The target is pyruvate kinase from Eubacteriales, in a sequence that may be only one domain of the protein.

Target sequence: MTGIIDRFEGEFCVVEMENGSMRDVRILDIPAGSKEGDVLIFKDNKIFLNKAETEKRKREIEELMKDMFQ

Starting nanobody, numbered sequentially from its first residue: QVQLQESGGGLVEAGGSLRLSCLGSGLFSSILQLGWFRQAPGKEREFVASINLRSGSTNYADSVKGRFTISRDNAKNTVYLQMSSLKPEDTAVYYCAGVTTRRRVVWGQGTQVTVSS

Structure prediction before any mutation:
């Protein structure tokens, strides 16, 4: 199951899950250095960074910004 | 969710100055790049200026270079467009828009700028 980090609030981050629900996750339970927009994988009661999907989304965002702001 | 609201438009004489504000509410920290666009009656919407909210890097349309300055105040969730040496051809509805970490574009409602000769 995957989710995208929406924001950080105190000791928690709020993650938008695939089904559109929002889930509060302790910052201590997510990979160190995680940021807003990073894609997380929830598996076997552990949370991993989906680096490939995170980088793909970053590239798509950069292309959108180039197309829009020129 | 993030929302953008422009303000500061109005009537000004040619050669005058005006400062537009784009106030963000909600998840303003999710916006990566924010810019100003304008649309005159019967014309297509055109890019005016942009600022990367992480780096502070700016870009300007040739038609406004040297006359307009974009800036930010992240503590106030606000981006500004300082317009100087205004011309009648700058008359338009000015919009702010941002690209978010969610691959979404958010647009404001627009503010009218009218430059009289």
């Amino acid at each position: 199951m995957t989710g995208i980090i929406d924001r950080f609030e105190g000791e928690f981050c709020v993650v938008e899950m695939e089904n559109g629900s929002m889930r509060d996750v302790r910052i201590l339970d997510i990979p160190a250095g995680s940021k807003e927009g990073d894609v997380l994988i929830f598996k076997d009661n552990k949370i991993f960074l989906n680096k490939a999907e995170t980088e793909k989304r970053k590239r798509e965002i950069e292309e959108l910004m180039k197309d829009m702001f020129q | 969710q993030v929302q953008l609201q422009e303000s500061g438009g109005g009537l000004v004489e040619a050669g005058g100055s005006l400062r537009l504000s784009c106030l963000g509410s909600g998840l303003f920290s999710s916006i990566l790049q924010l810019g100003w666009f304008r649309q005159a009656p019967g014309k297509e919407r055109e890019f005016v200026a942009s600022i990367n909210l992480r780096s502070g890097s700016t870009n300007y349309a040739d038609s406004v270079k040297g006359r307009f300055t974009i800036s930010r105040d992240n503590a106030k969730n606000t981006v500004y467009l300082q317009m100087s040496s205004l011309k009648p051809e700058d008359t338009a509805v000015y919009y702010c828009a941002g690209v978010t970490t969610r691959r979404r574009v958010v647009w404001g409602q627009g503010t009218q700028v009218t430059v009289s000769s």

Every structure and every verdict on binding below was computed from a modelled interface, and none was measured.

## Step 1: Gln33 and Arg103

The first step put glutamate in place of Gln33 in CDR1 and alanine in place of Arg103 in CDR3. Predicted binding was unchanged, and the starting design stayed the baseline. Gln33 had lain against the target's Met65 and Phe69, and Glu33 kept both contacts. Arg103 had paired its charge with Glu60 and rested on Arg57 and Ile61; Ala103 was left with only light touches to Glu60, Ile61 and Leu64. Elsewhere, the binder's Arg102 lost its salt bridge with Asp6 but gained contact with Ile4, and Leu27 lost its contact with Arg7. The salt bridge to Glu60 therefore seems dispensable, at least alongside Glu33.

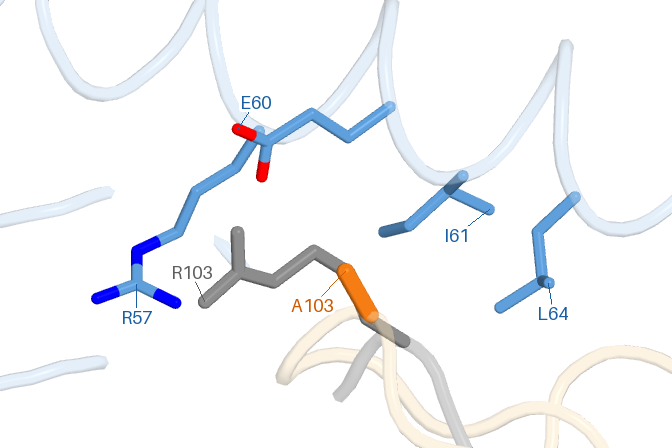
Alanine in place of Arg103, with the old side chain in gray, the new one in orange and the target's Arg57, Glu60, Ile61 and Leu64 in blue. Only one of the repeated predictions is pictured each time, with dashes for its possible hydrogen bonds; a bond that most other predictions lack is treated as absent in the text.

## Step 2: Ile31

This step was a single replacement in CDR1, valine in place of Ile31. It left predicted binding unchanged, and the baseline stood. Ile31 had no lasting contact with the target, and neither did Val31. Both side chains are nonpolar and similar in size, so a neutral result is what one would expect from a position that does not meet the target.

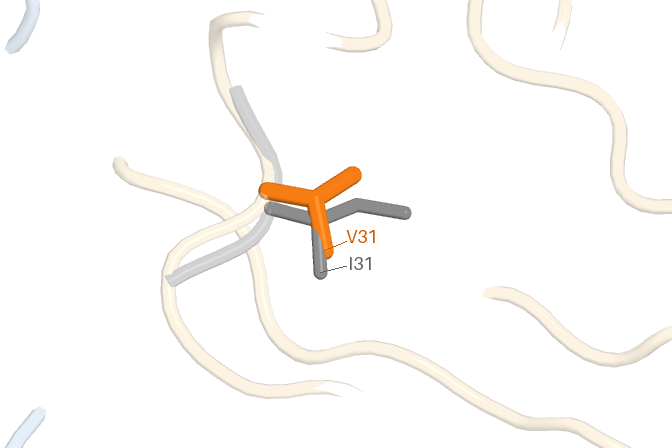
Valine in place of Ile31, where no target residue is close enough to be drawn.

## Step 3: Gln33 and Ser50

Valine took the place of Gln33 in CDR1, and isoleucine that of Ser50 in CDR2. The pair is expected to be a much weaker binder, so the baseline was kept. Gln33 had been in contact with Met65 and Phe69, and Ser50 with Phe69. The variant could not be placed reliably on the target, so its new contacts cannot be read. Nonpolar side chains might seem suited to Phe69, so polarity does not explain the loss; the added bulk at position 50 may have fitted poorly. The two effects cannot be separated.

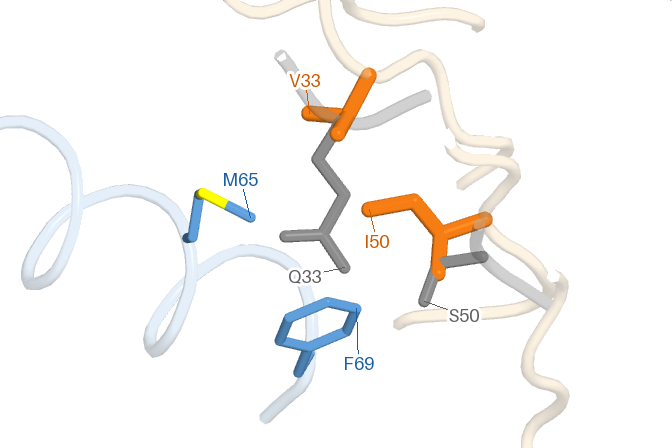
Valine in place of Gln33 and isoleucine in place of Ser50, with the target's Met65 and Phe69.

## Step 4: Leu32

Histidine in place of Leu32, in CDR1, was the only replacement here. It is a far poorer predicted binder, and the baseline did not change. Leu32 had sat against the target's Ile61, a contact between two nonpolar side chains. With His32 the model gave no dependable position for the binder. The likely reason is that a polar ring is a poor substitute for leucine beside isoleucine. Since nothing else was altered, the large predicted loss belongs to this position.

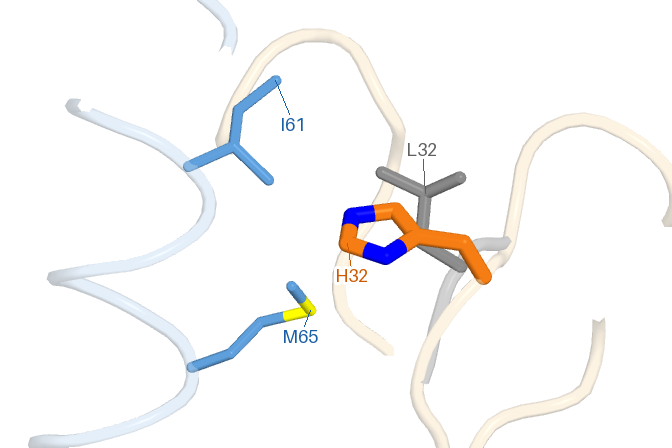
Histidine in place of Leu32, laid onto the earlier design's pose, with the target's Ile61 and Met65.

## Step 5: Leu32 and Arg102

The replacements were methionine in place of Leu32 in CDR1 and histidine in place of Arg102 in CDR3. Together they are expected to reduce affinity, and the baseline remained. Leu32 had touched Ile61, while Arg102 had formed salt bridges with both Asp6 and Glu16. No trustworthy arrangement emerged for the variant. Methionine is still nonpolar, whereas histidine carries a positive charge less dependably than arginine, so weaker pairing with the two acids may have contributed. The step does not show which replacement mattered more.

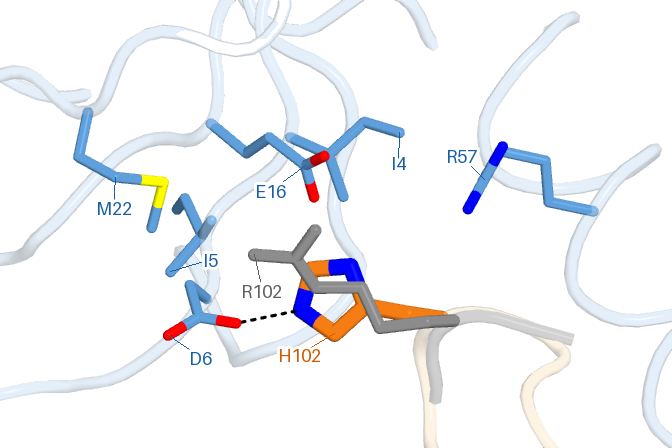
Histidine in place of Arg102, with the target's Ile4, Ile5, Asp6, Glu16, Met22 and Arg57.

## Step 6: Leu27, Thr101, Arg102 and Arg103

Four replacements came together: phenylalanine in place of Leu27 in CDR1 and, in CDR3, serine in place of Thr101 and tryptophan in place of both Arg102 and Arg103. The result is a weaker predicted binder, and the baseline held. Before the change, Leu27 lay against Arg7, Thr101 lightly touched Glu36, Gly37, Arg57 and Ile61, Arg102 paired with Asp6 and Glu16, and Arg103 paired with Glu60. Where these residues would sit afterwards is uncertain. Tryptophan cannot form a salt bridge, so the lost charge is a plausible cause, though no single replacement can be blamed.

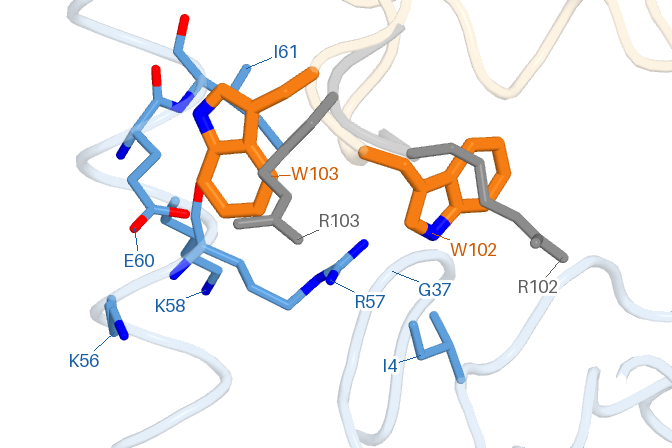
Tryptophan in place of Arg102 and Arg103, laid onto the earlier design's pose, with the target's Ile4, Gly37, Lys56, Arg57, Lys58, Glu60 and Ile61.

## Step 7: Arg103 and Val105

Leucine replaced both Arg103 and Val105, two CDR3 residues. Predicted binding was reduced, and the baseline carried on. Arg103 had made its salt bridge with Glu60 and leaned on Arg57 and Ile61; Val105 had touched Leu64 and Met68. The new complex was too uncertain to compare contact by contact. Losing the charge at 103 is a weak explanation on its own, because alanine there had been tolerated in the first step. The larger side chain at 105 may have played a part, but that was not tested separately.

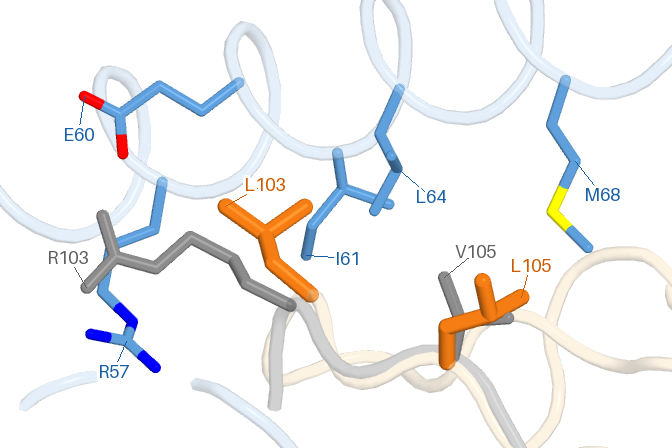
Leucine in place of Arg103 and Val105, laid onto the earlier design's pose, with the target's Arg57, Glu60, Ile61, Leu64 and Met68.

## Step 8: Gly35 and Arg102

Here phenylalanine stood in place of Gly35 in CDR1, and isoleucine in place of Arg102 in CDR3. The variant is expected to be a much weaker binder and was not carried forward. Gly35 had only grazed Phe69, while Arg102 had held Asp6 and Glu16 through salt bridges. The variant's pose was not reliable. Isoleucine has no charge to offer those acids, and phenylalanine adds a great deal of bulk where there had been no side chain. Either could account for the result.

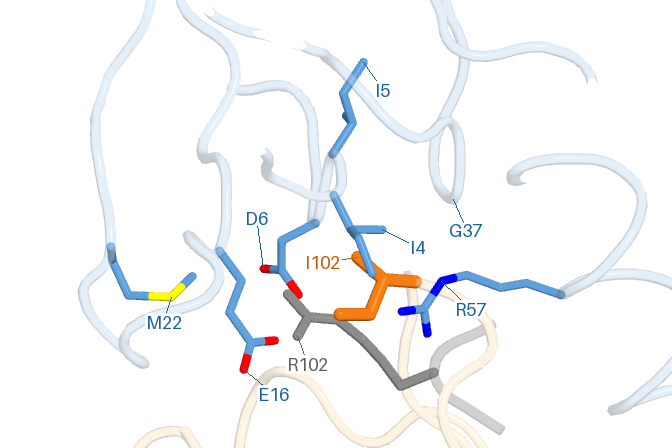
Isoleucine in place of Arg102, with the target's Ile4, Ile5, Asp6, Glu16, Met22, Gly37 and Arg57.

## Step 9: Gln33 and Gly35

Two CDR1 residues changed: tyrosine took the place of Gln33, and leucine that of Gly35. This is a poorer predicted binder, which left the baseline as it was. Gln33 had rested on Met65 and Phe69, with Gly35 just reaching Phe69. The model did not settle on a position for the variant. Both new side chains are larger than the ones they replaced, so crowding near Phe69 is a reasonable inference, shared between the two.

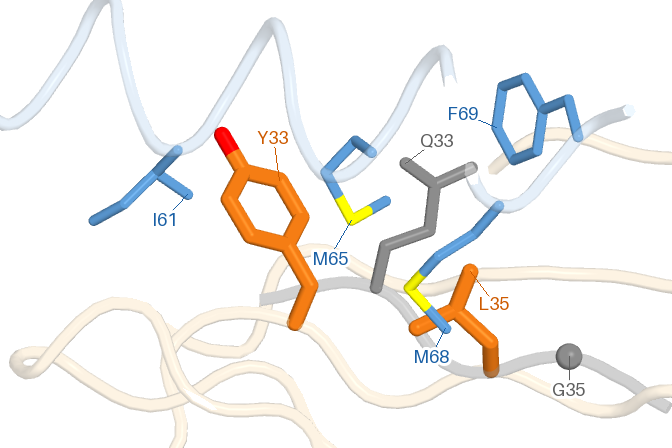
Tyrosine in place of Gln33 and leucine in place of Gly35, with the target's Ile61, Met65, Met68 and Phe69.

## Step 10: Leu32 and Ser50

Valine in place of Leu32 in CDR1 was combined with phenylalanine in place of Ser50 in CDR2. Affinity is expected to be greatly reduced, and the baseline was retained. Leu32 had been in contact with Ile61, and small Ser50 with Phe69. The modelled placement was again not one to rely on. Valine is nonpolar but shorter than leucine, and phenylalanine is much larger than serine, so a mismatch in size at one or both positions may be responsible.

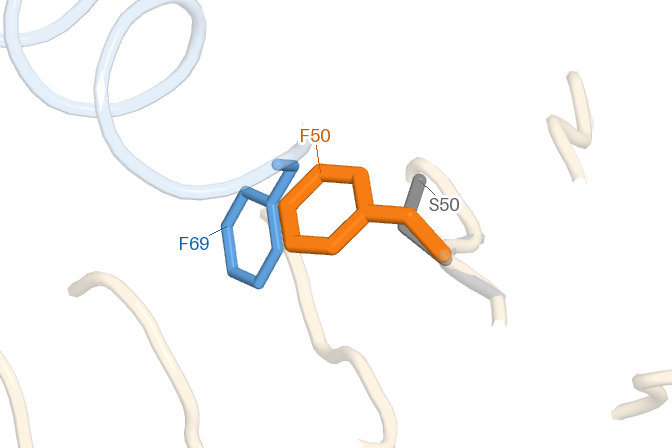
Phenylalanine in place of Ser50, laid onto the earlier design's pose, with the target's Phe69.

## Step 11: Leu27

Phenylalanine in place of Leu27, in CDR1, was tested by itself. Predicted binding was unchanged, so the baseline stayed put. Leu27 had lain against the target's Arg7, and Phe27 did the same. Both side chains are nonpolar, and exchanging one for the other apparently brought no new kind of interaction with the arginine.

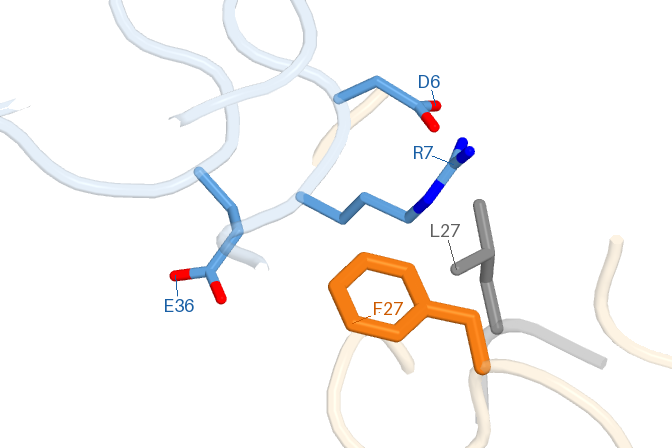
Phenylalanine in place of Leu27, with the target's Asp6, Arg7 and Glu36.

## Step 12: Leu27, Ser30, Ile31 and Thr101

This step combined tyrosine in place of Leu27, threonine in place of Ser30 and valine in place of Ile31, all in CDR1, with valine in place of Thr101 in CDR3. It is expected to be a far stronger binder and became the new baseline. Tyr27 kept the contact with Arg7 and added a hydrogen bond to it. Thr30 settled against Glu36, which Ser30 had only brushed, and Val101 made firmer contact with Glu36 and Gly37. The backbone of Arg102 also gained a hydrogen bond to Arg57. Val31 still met nothing, and it had been neutral alone. The gain probably reflects the other contacts, but their shares are unknown.

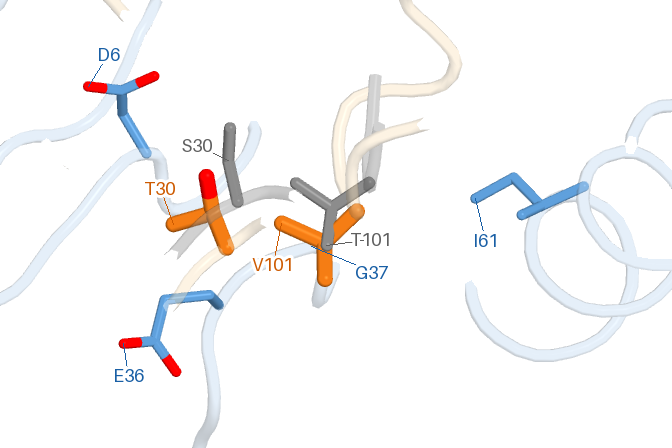
Valine in place of Thr101 and threonine in place of Ser30, with the target's Asp6, Glu36, Gly37 and Ile61.

## Step 13: Leu32, Ser50, Asn59 and Arg102

On the new baseline, aspartate took the place of Leu32 in CDR1 and of Ser50 in CDR2, phenylalanine that of Asn59 in CDR2, and glutamate that of Arg102 in CDR3. The combination is a far poorer predicted binder, and the baseline was unaffected. Leu32 had lightly touched Ile61 and Met65, Ser50 had met Phe69, and the side chain of Asn59 had hydrogen-bonded to the backbone of Phe69. Arg102 had paired with Asp6 and Glu16. No firm pose was found. Glutamate would face those acids with like charge, a likely contributor among four changes.

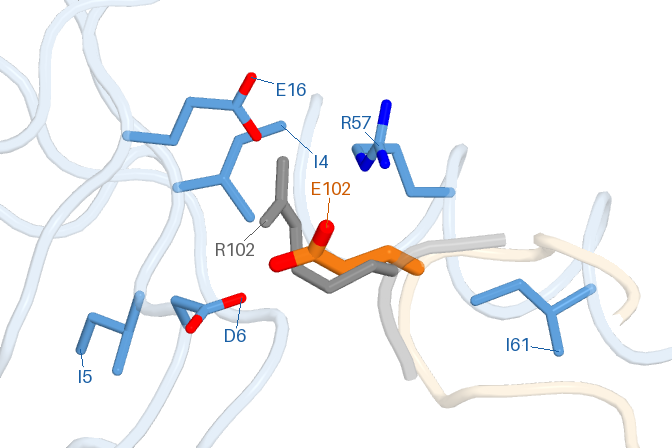
Glutamate in place of Arg102, laid onto the earlier design's pose, with the target's Ile4, Ile5, Asp6, Glu16, Arg57 and Ile61.

## Step 14: Gln33 and Asn59

Methionine replaced both Gln33 in CDR1 and Asn59 in CDR2. The variant is expected to bind much more weakly, and the baseline stood. Gln33 had touched Met65 and Phe69, while Asn59 had hydrogen-bonded to the backbone of Phe69. The new contacts could not be established with confidence. Methionine is a poor replacement for asparagine's hydrogen bonding, which may explain part of the loss; the role of position 33 stays open.

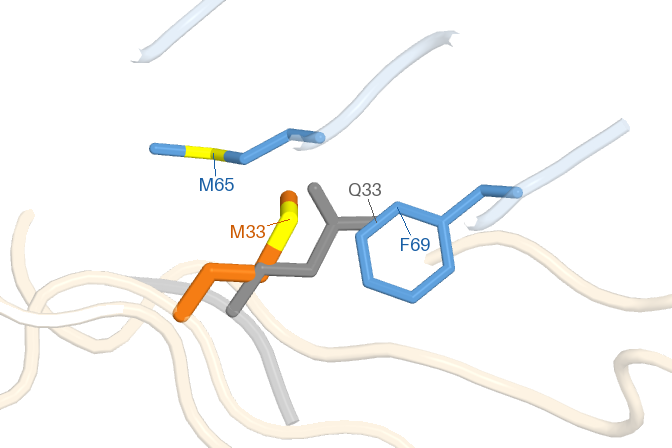
Methionine in place of Gln33, with the target's Met65 and Phe69.

## Step 15: Ala97 and Val99

Two CDR3 residues were altered, with aspartate in place of Ala97 and threonine in place of Val99. Predicted binding was greatly reduced, and the baseline continued. Ala97 had come only slightly within reach of Met68 and Phe69, whereas Val99 had nestled against Leu64, Met65 and Phe69. The variant's position on the target was doubtful. Both replacements bring polarity, and one brings charge, to a nonpolar part of the target, which probably suits it badly.

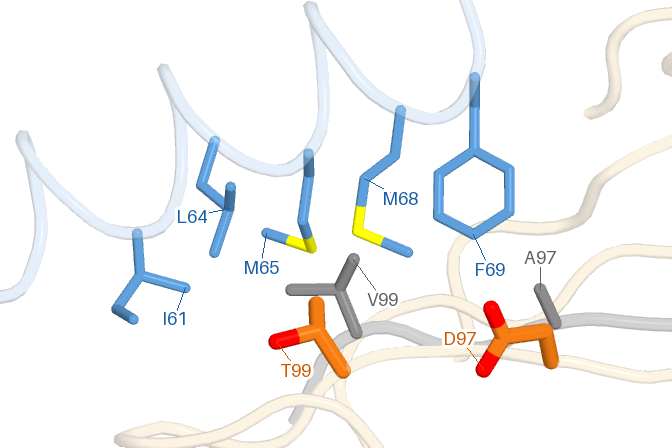
Threonine in place of Val99 and aspartate in place of Ala97, with the target's Ile61, Leu64, Met65, Met68 and Phe69.

## Step 16: Thr100

Aspartate in place of Thr100, in CDR3, was a lone replacement. It is a better predicted binder and became the baseline. The residue itself offers little explanation: Thr100 had touched Ile61 only lightly, and so did Asp100. Nearby, the binder's Arg104 gained a salt bridge with the target's Asp6, while Val105 lost its contact with Leu64. The new charge pairing may account for the improvement, but how Asp100 would bring it about is not evident from the contacts.

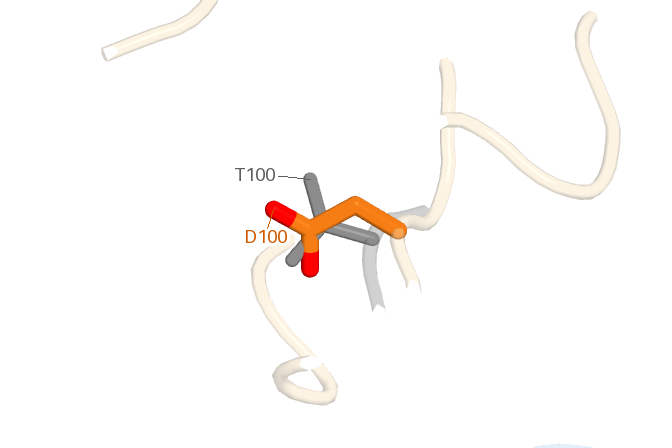
Aspartate in place of Thr100, where no target residue is close enough to be drawn.

## Step 17: Thr30 and Arg104

Tyrosine took the place of Thr30 in CDR1, and lysine that of Arg104 in CDR3. Together they are expected to enhance affinity, and the variant became the baseline. Thr30 had rested on Glu36; Tyr30 kept that contact, hydrogen-bonded to Glu36 and reached Arg7 as well. Arg104 had paired with Asp6, and Lys104 paired with both Asp6 and Glu16. Around them, Gln1 gained a hydrogen bond to Asp6, and the side chain of Arg102 gained one to the backbone of Asp6 while giving up its salt bridge with Glu16. Tyrosine's larger, hydrogen-bonding side chain and the second charge pair are both plausible sources of the gain, which cannot be divided between them.

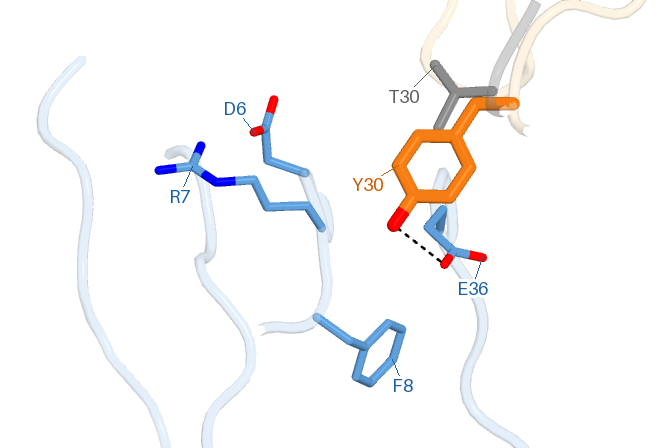
Tyrosine in place of Thr30, with the target's Asp6, Arg7, Phe8 and Glu36.

## Step 18: Ser50 and Gly98

Glycine replaced Ser50 in CDR2, and serine replaced Gly98 in CDR3. This is expected to be a much weaker binder, so the baseline was kept. Ser50 had been in contact with Phe69, which Gly98 had touched only faintly. The model gave no clear view of the altered interface. Glycine has no side chain with which to keep Ser50's contact, a possible cause, though the change at 98 may matter too.

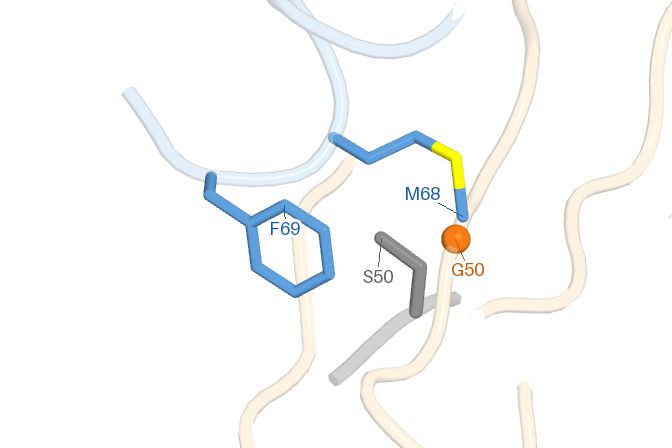
Glycine in place of Ser50, with the target's Met68 and Phe69.

## The resulting design

The best design overall was the one from Step 17. It differs from the start by Tyr27, Tyr30, Val31, Asp100, Val101 and Lys104, and is expected to be a far stronger binder than the starting nanobody.

Final nanobody: QVQLQESGGGLVEAGGSLRLSCLGSGYFSYVLQLGWFRQAPGKEREFVASINLRSGSTNYADSVKGRFTISRDNAKNTVYLQMSSLKPEDTAVYYCAGVDVRRKVVWGQGTQVTVSS

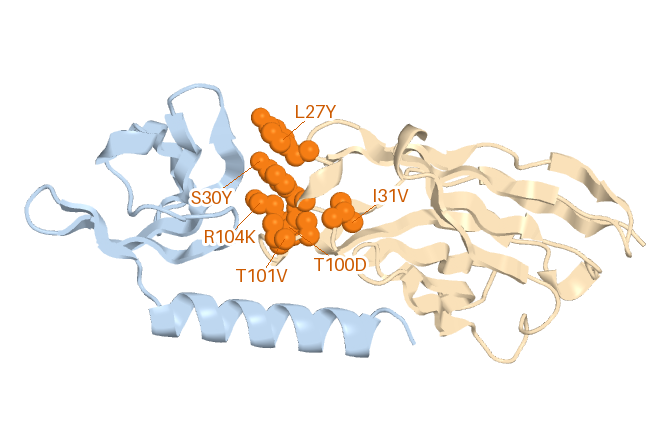
The whole final complex, with the target in pale blue, the binder in pale orange and the side chains that differ from the start as orange spheres.

## What this target wants from a binder

The predictions favor a binder that treats the site as two regions. The first is nonpolar, formed by the target's Ile61, Leu64, Met65, Met68 and Phe69. Leu32, Val99 and Val105 meet it, with Phe37, Phe47 and Trp107 from the framework. Leucine at 32 has the clearest support: histidine alone was predicted to be much worse, and every combination that changed it also lost. Val99 and Val105 are best kept, though each was changed only alongside another residue.

Around Phe69, the predictions favor small Ser50 and hydrogen-bonding Asn59. Glycine, aspartate, isoleucine and phenylalanine at 50 all appeared in losing combinations, as did phenylalanine and methionine at 59. Gln33 tolerated glutamate, but valine, tyrosine and methionine came with losses. Bulk at Gly35 is also best avoided, with the same doubt about shared blame.

The second region is charged and polar. Asp6 and Glu16 call for positive side chains, supplied by Arg102 and Lys104. Histidine, tryptophan, isoleucine and glutamate at 102 all accompanied losses, though never alone. Arg7 and Glu36 suit tyrosines at 27 and 30; phenylalanine at 27 gave no gain by itself. Val101 adds contact with Glu36, and Asp100 helped for reasons that remain unclear.

Two positions leave more freedom. Residue 31 does not meet the target, and Arg103, despite its salt bridge with Glu60, could become alanine without a predicted loss when Glu33 was present. Leucine or tryptophan at 103 is less inviting, since both came in weaker combinations.